Q: The target is the bacterial large ribosomal subunit protein bL21: MYAIIKTGGKQYRVEKDMVLFVGKLTTDEGQKFETSEVLFLKAGENDYKTGAPFVAGAKVTGTVLAHGKAPKVITFKKKRRKGFQKKQGHRQDYTKIQITDIQG

The starting nanobody, numbered sequentially like the target, is: QVQLVESGGGLVQAGGSLRLSCAASGSSIRDYIVGWYRQAPGKQREVVATSLSNGKAFYADSVKGRFTISRDNDKNTVDLQMNNLKPEDTADYYCRAEEDLEPYYGPHYWGQGTQVTVSS

Folding the sequences together gives this model.
């Protein structure tokens, strides 16, 4: 079973118990993350729902584990640019969450 | 690749205590998120406690104040101290490890579980 959710203008494929990074949320660490903005839900083989725009009655719940910056990413392009690749690389603000339940 | 083996389960009276241990081998858990999960008969598996790689811990509301997760990177273990046990804590308890480095659906590892039964 998995769902596709929309948060912070981005889409994420999520499964129960999964830990993932999403765009920074304002929810404090240890508090519940909850969304009904579920674009797609696959409950099993041949058992799926597509939202228009959201799947009615679907909800994804999780726990906010941490806020911070994503791990540093070193790309081939950064090594080729003069001066700019001497910066410490981009780390975007993120929120780490653990999915605890998917309803639908 | 990480292999996980749980131990410490058993039968205990309500109000009692148990300490579960998750022993890891194959790789160090230093860079892993490690959690304890439980599944009662006929219910979905639920997360009980989560330890981030830096040692920060989170708990399900049903166990806050009663359960404590702790990690020991030198022994390569993650323990769950369970106090003031209740019959509703009866379940199979599982350890799960996932690498704490990338936002993705990467590999995770489960132990085989240890049974906890709390009698009234």

Where is the site?

A: It covers target strands bearing Asp17, Val19, Phe21, Leu65, Tyr94, Lys96 and Gln98, plus loop residues such as Glu29 and Ala70. The starting nanobody has no reliable placement. Every structure and outcome here comes from computer prediction, with nothing measured.

Q: In the first trial, does glycine in place of the binder's Pro103, in CDR3, damage binding?

A: It doesn't; predicted binding is stable. Glycine should loosen the loop, but neither version docks convincingly, so the start remains the working design.

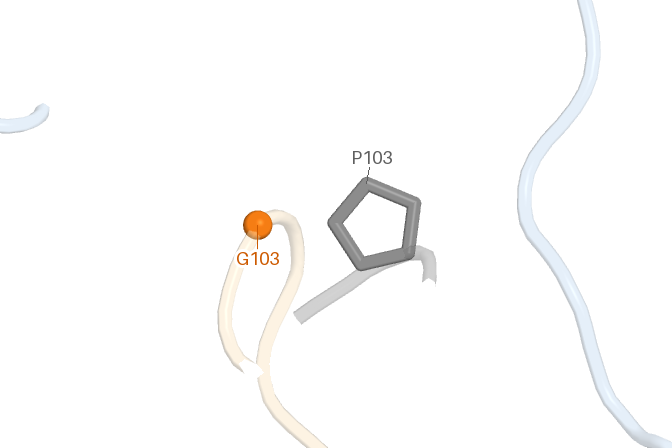
Glycine in place of Pro103, old binder overlaid on the new pose, with the old side chain gray, the new orange and no target residue (otherwise blue) within range. These views use one predicted model apiece and draw its polar contacts as dashes; the discussion ignores those that don't recur across predictions.

Q: Does glutamine in place of Phe58, in CDR2, compromise recognition?

A: Yes, predicted recognition suffers, and proline and phenylalanine both stay. An aromatic ring gives way to a flexible amide, but without a trustworthy pose the cause is unclear.

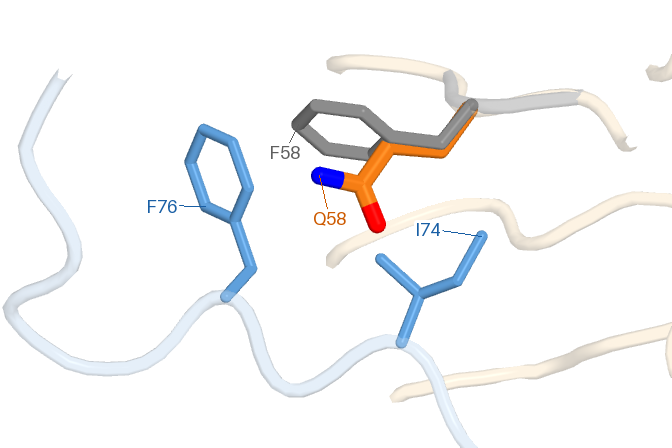
Glutamine in place of Phe58, old binder overlaid, with target Ile74 and Phe76.

Q: How would serine in place of Tyr104, in CDR3, change the interaction?

A: It likely wouldn't, by prediction. The placement is uncertain with or without the ring, and tyrosine stays.

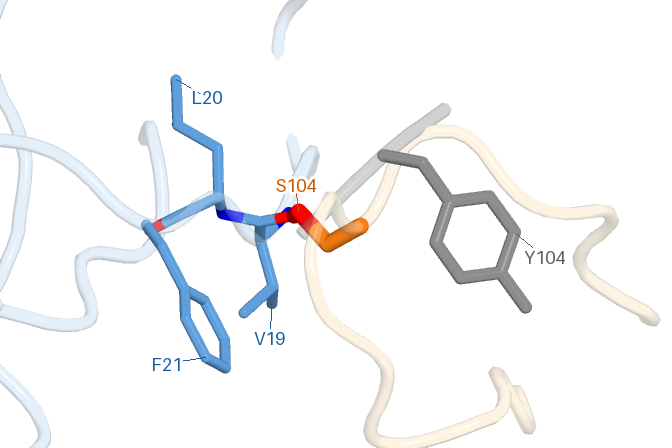
Serine in place of Tyr104, with target Val19, Leu20 and Phe21.

Q: Is phenylalanine in place of Leu101, in CDR3, beneficial, detrimental or neutral?

A: Neutral, as modelled. The larger hydrophobic side chain leaves the docking unresolved and is not adopted.

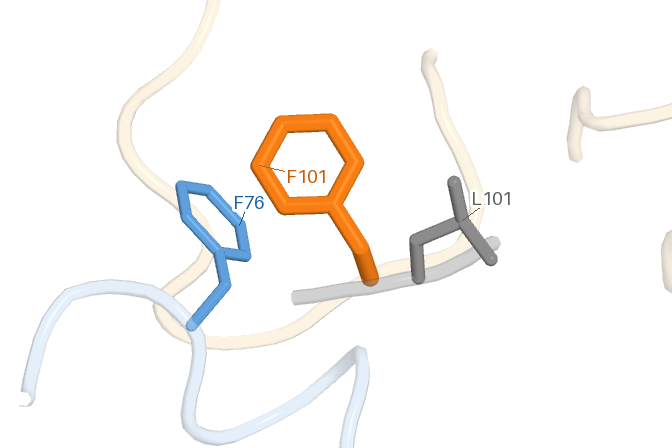
Phenylalanine in place of Leu101, with target Phe76.

Q: Is tryptophan in place of Glu98, in CDR3, harmful or helpful?

A: Harmful, the prediction suggests, so it is dropped. The bulky ring may fit poorly, though neither version has dependable contacts to show it.

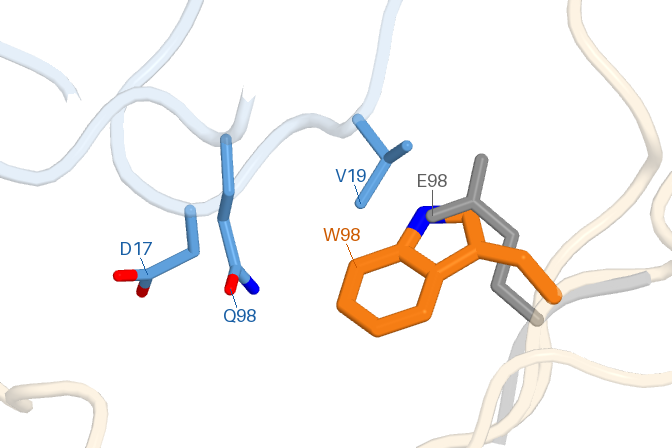
Tryptophan in place of Glu98, with target Asp17, Val19 and Gln98.

Q: Is the variant with tyrosine in place of Glu102, also in CDR3, worse at binding?

A: No, it is predicted to be better, and it becomes the working design. A credible pose emerges, with the tyrosine against target Phe21, Ala70, Pro71 and Tyr94. This largely hydrophobic patch plausibly suits a ring better than a carboxylate.

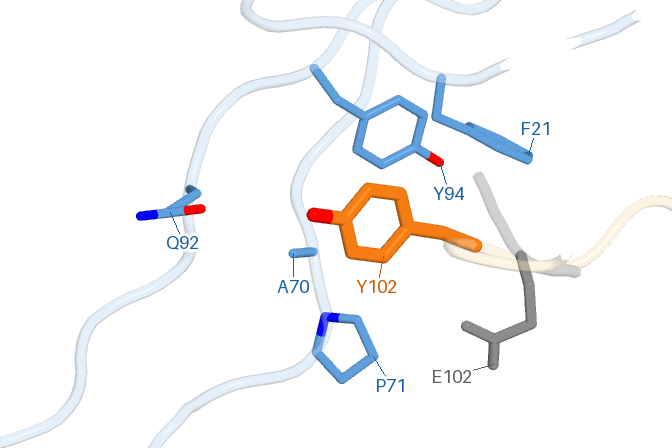
Tyrosine in place of Glu102, old binder overlaid, with target Phe21, Ala70, Pro71 and Tyr94.

Q: Does glutamine in place of the binder's Glu98 damage binding?

A: It doesn't; predicted binding improves, and the substitution is kept. Glutamate already rests against target Val19. Glutamine preserves that contact and adds a hydrogen bond to the Val19 backbone, probably because an amide can donate one where a carboxylate cannot.

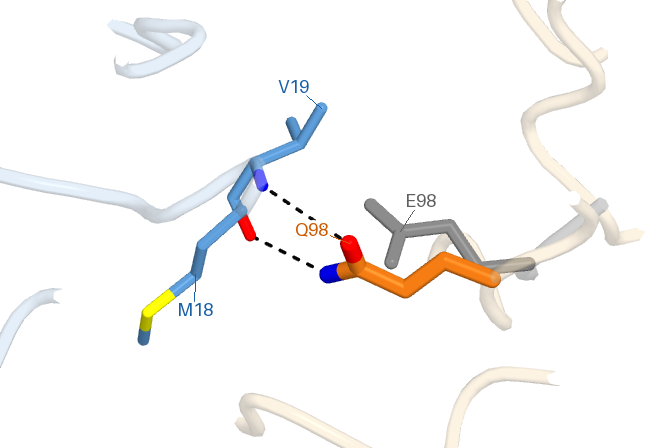
Glutamine in place of Glu98, with target Met18 and Val19.

Q: Does histidine in place of Phe58 compromise recognition?

A: No, modelled recognition improves, and histidine carries forward. Phenylalanine lies against target Gly30 and Leu65. Histidine meets Glu29 and Leu65 and hydrogen-bonds to the Leu65 backbone, while the binder's Lys56 gains contact with Glu29. A ring that can also hydrogen-bond seems to suit this spot; the earlier glutamine, tried before there was a stable pose, offers no ring.

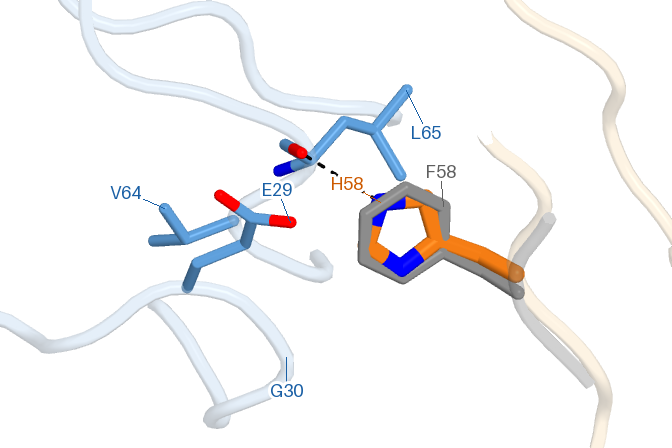
Histidine in place of Phe58, with target Glu29, Gly30, Val64 and Leu65.

Q: How would aspartate in place of Tyr102 change the interaction?

A: It would weaken it greatly, by prediction, so tyrosine stays. The contacts with target Phe21, Ala70, Pro71 and Tyr94 vanish, and nothing lasting replaces them. Like the original glutamate, a short, charged side chain appears ill matched to this patch.

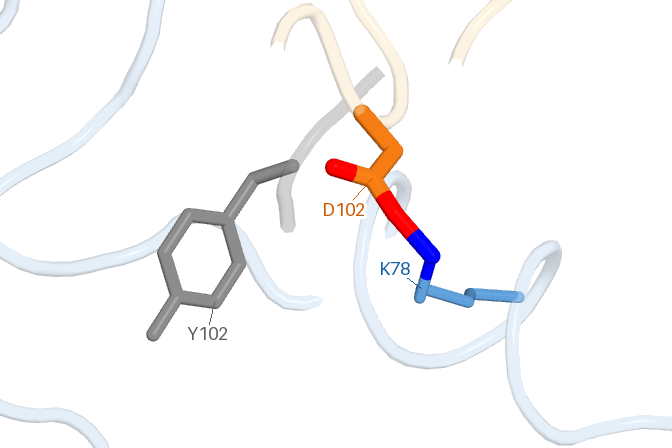
Aspartate in place of Tyr102, old binder overlaid, with target Lys78.

Q: Is phenylalanine in place of Tyr105, in CDR3, beneficial, detrimental or neutral?

A: Detrimental, as computed, and it is set aside. Tyrosine sits against target Met18 and Leu20, whereas phenylalanine only grazes Val19. The hydroxyl may help position the ring.

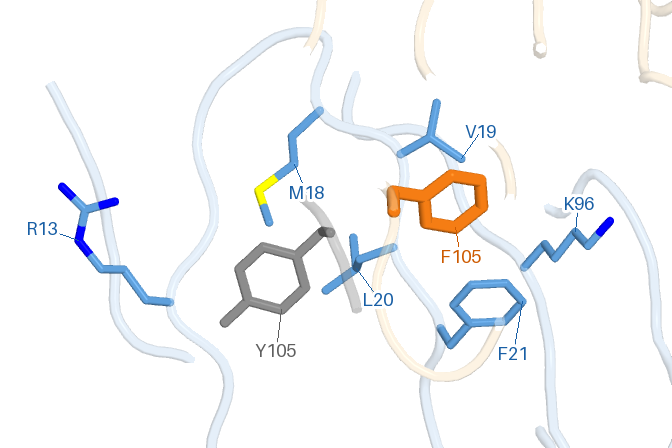
Phenylalanine in place of Tyr105, with target Met18, Val19 and Leu20.

Q: Is serine in place of Thr50, in CDR2, harmful or helpful?

A: Harmful in the prediction, so threonine remains. Both hydrogen-bond to target Gln98, so the contacts don't explain the loss. Threonine's methyl group might steady the geometry.

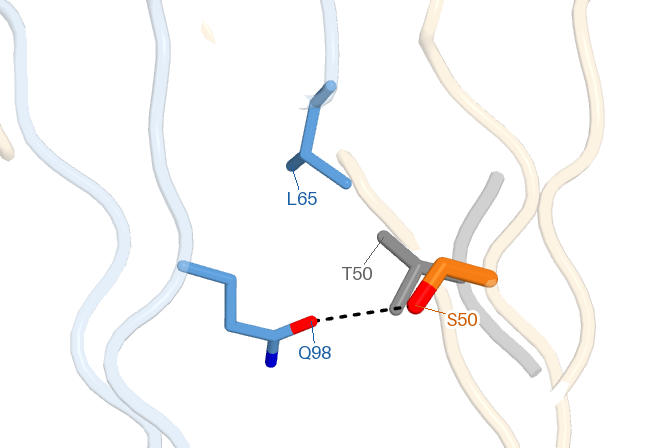
Serine in place of Thr50, with target Leu65 and Gln98.

Q: Is the variant with phenylalanine in place of Tyr102 worse at binding?

A: Yes, it is expected to be worse and is not kept. It still reaches target Phe21, Ala70, Pro71 and Tyr94. The hydroxyl apparently matters, though the contacts don't reveal why.

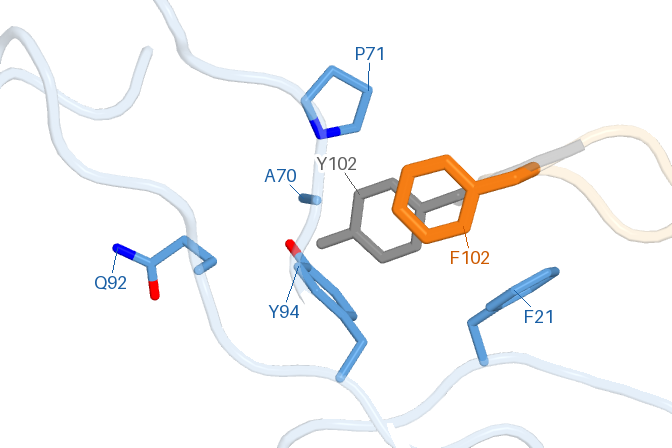
Phenylalanine in place of Tyr102, with target Phe21, Ala70, Pro71 and Tyr94.

Q: Does valine in place of Asp100, in CDR3, damage binding?

A: It does; predicted binding suffers severely, and aspartate stays. Aspartate forms a salt bridge with target Lys96. With uncharged valine the whole pose becomes unreliable, suggesting that this pair anchors the loop.

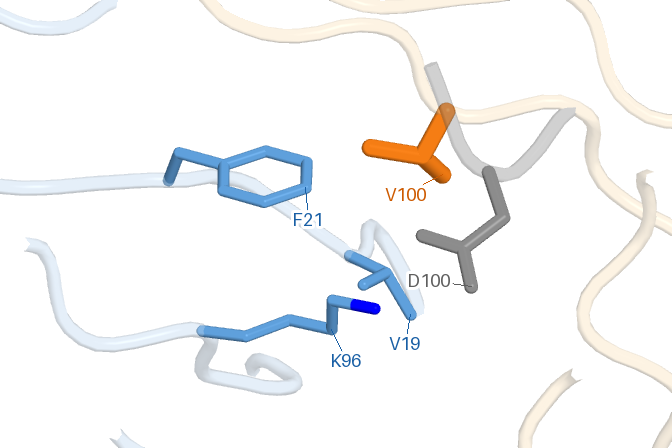
Valine in place of Asp100, with target Val19, Phe21 and Lys96.

Q: Does histidine in place of the binder's Arg96, at the base of CDR3, compromise recognition?

A: Yes, modelled recognition falls sharply, so arginine is retained. It lies along target Asp17 and hydrogen-bonds to its backbone. Histidine holds no consistent contact, probably for lack of reach, and the binder's Gln98 also stops resting on target Val19.

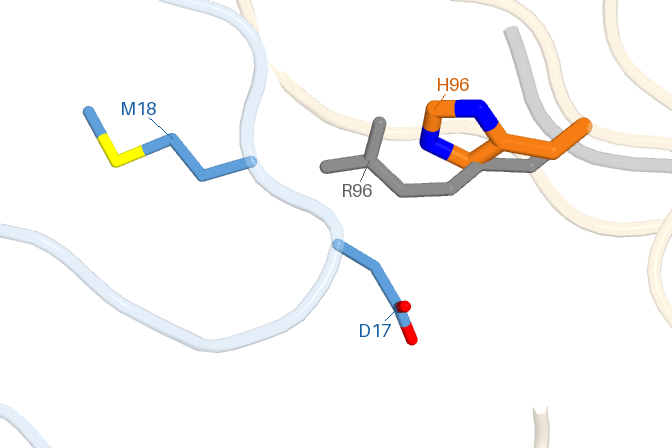
Histidine in place of Arg96, with target Asp17 and Met18.

Q: How would phenylalanine in place of Lys56, in CDR2, change the interaction?

A: It would be expected to weaken it, and lysine stays. Lysine leans on target Glu29 and forms a salt bridge with it. Phenylalanine cannot pair with that charge and finds no lasting partner.

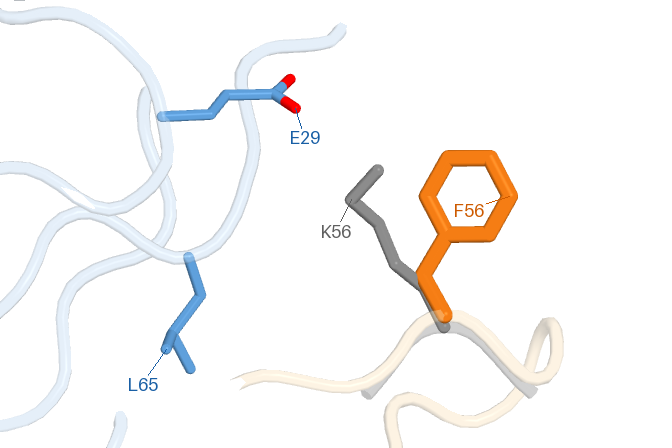
Phenylalanine in place of Lys56, with target Glu29 and Leu65.

Q: Is methionine in place of Tyr102 beneficial, detrimental or neutral?

A: Detrimental by prediction, leaving the working design unchanged. Methionine keeps target Phe21, Ala70 and Pro71 but misses Tyr94. Together with the phenylalanine result, this suggests that hydrophobicity alone does not match what tyrosine offers.

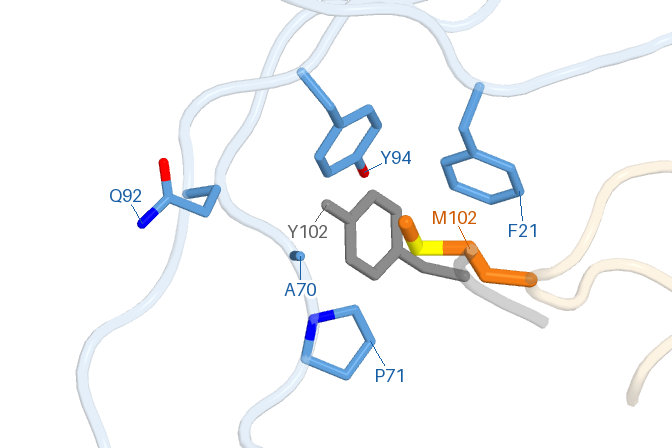
Methionine in place of Tyr102, with target Phe21, Ala70, Pro71 and Tyr94.

Q: Is asparagine in place of Leu101 harmful or helpful?

A: Helpful, the prediction suggests, and it joins the working design. Both residues merely brush target Phe21. Elsewhere, binder Ile33 gains contact with target Phe21 and binder Arg96 with target Met18, while binder Lys56 loses its close packing with Glu29 but keeps the salt bridge. The benefit may be indirect, through how the loop settles.

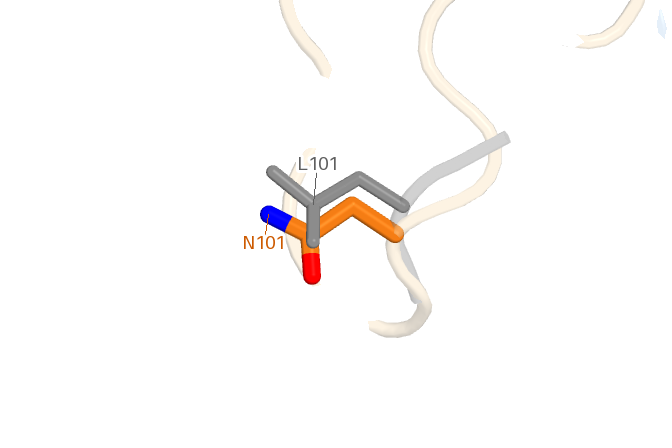
Asparagine in place of Leu101, with no target residue near enough to draw.

Q: Which design is best overall?

A: The one carrying His58, Gln98, Asn101 and Tyr102: QVQLVESGGGLVQAGGSLRLSCAASGSSIRDYIVGWYRQAPGKQREVVATSLSNGKAHYADSVKGRFTISRDNDKNTVDLQMNNLKPEDTADYYCRAQEDNYPYYGPHYWGQGTQVTVSS

Its predicted binding is far better than the start's, with moderate confidence in the interface.

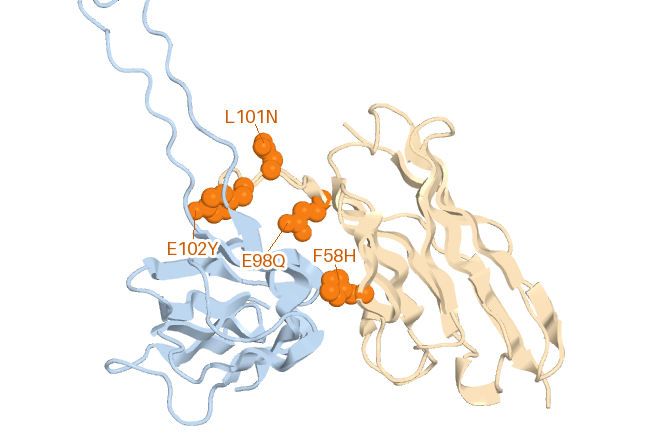
The final complex, target pale blue and binder pale orange, with side chains that differ from the start as orange spheres.

Q: What does this target want from a binder?

A: The predictions favor tyrosine at binder position 102, against target Phe21, Ala70 and Tyr94, and another at 105, against target Met18. They favor opposite charges where binder Asp100 meets target Lys96 and binder Lys56 meets target Glu29, and a long arginine at binder 96 beside target Asp17.

The target's backbone offers hydrogen bonds, at Val19 to binder Gln98 and at Leu65 to binder His58. Binder Thr50 suits target Gln98, and a small polar asparagine is preferred to leucine at binder 101. The binder's framework also contributes in the model, with Tyr37, Arg45 and Trp110 gathered around target Asp17, though no trial varies them.

The predictions argue against trimming the hydroxyl from Tyr102 or Tyr105, or the methyl from Thr50, and against hydrophobic replacements for Asp100 or Lys56. The substitutions most to avoid in the binder are aspartate at 102, valine at 100 and histidine at 96.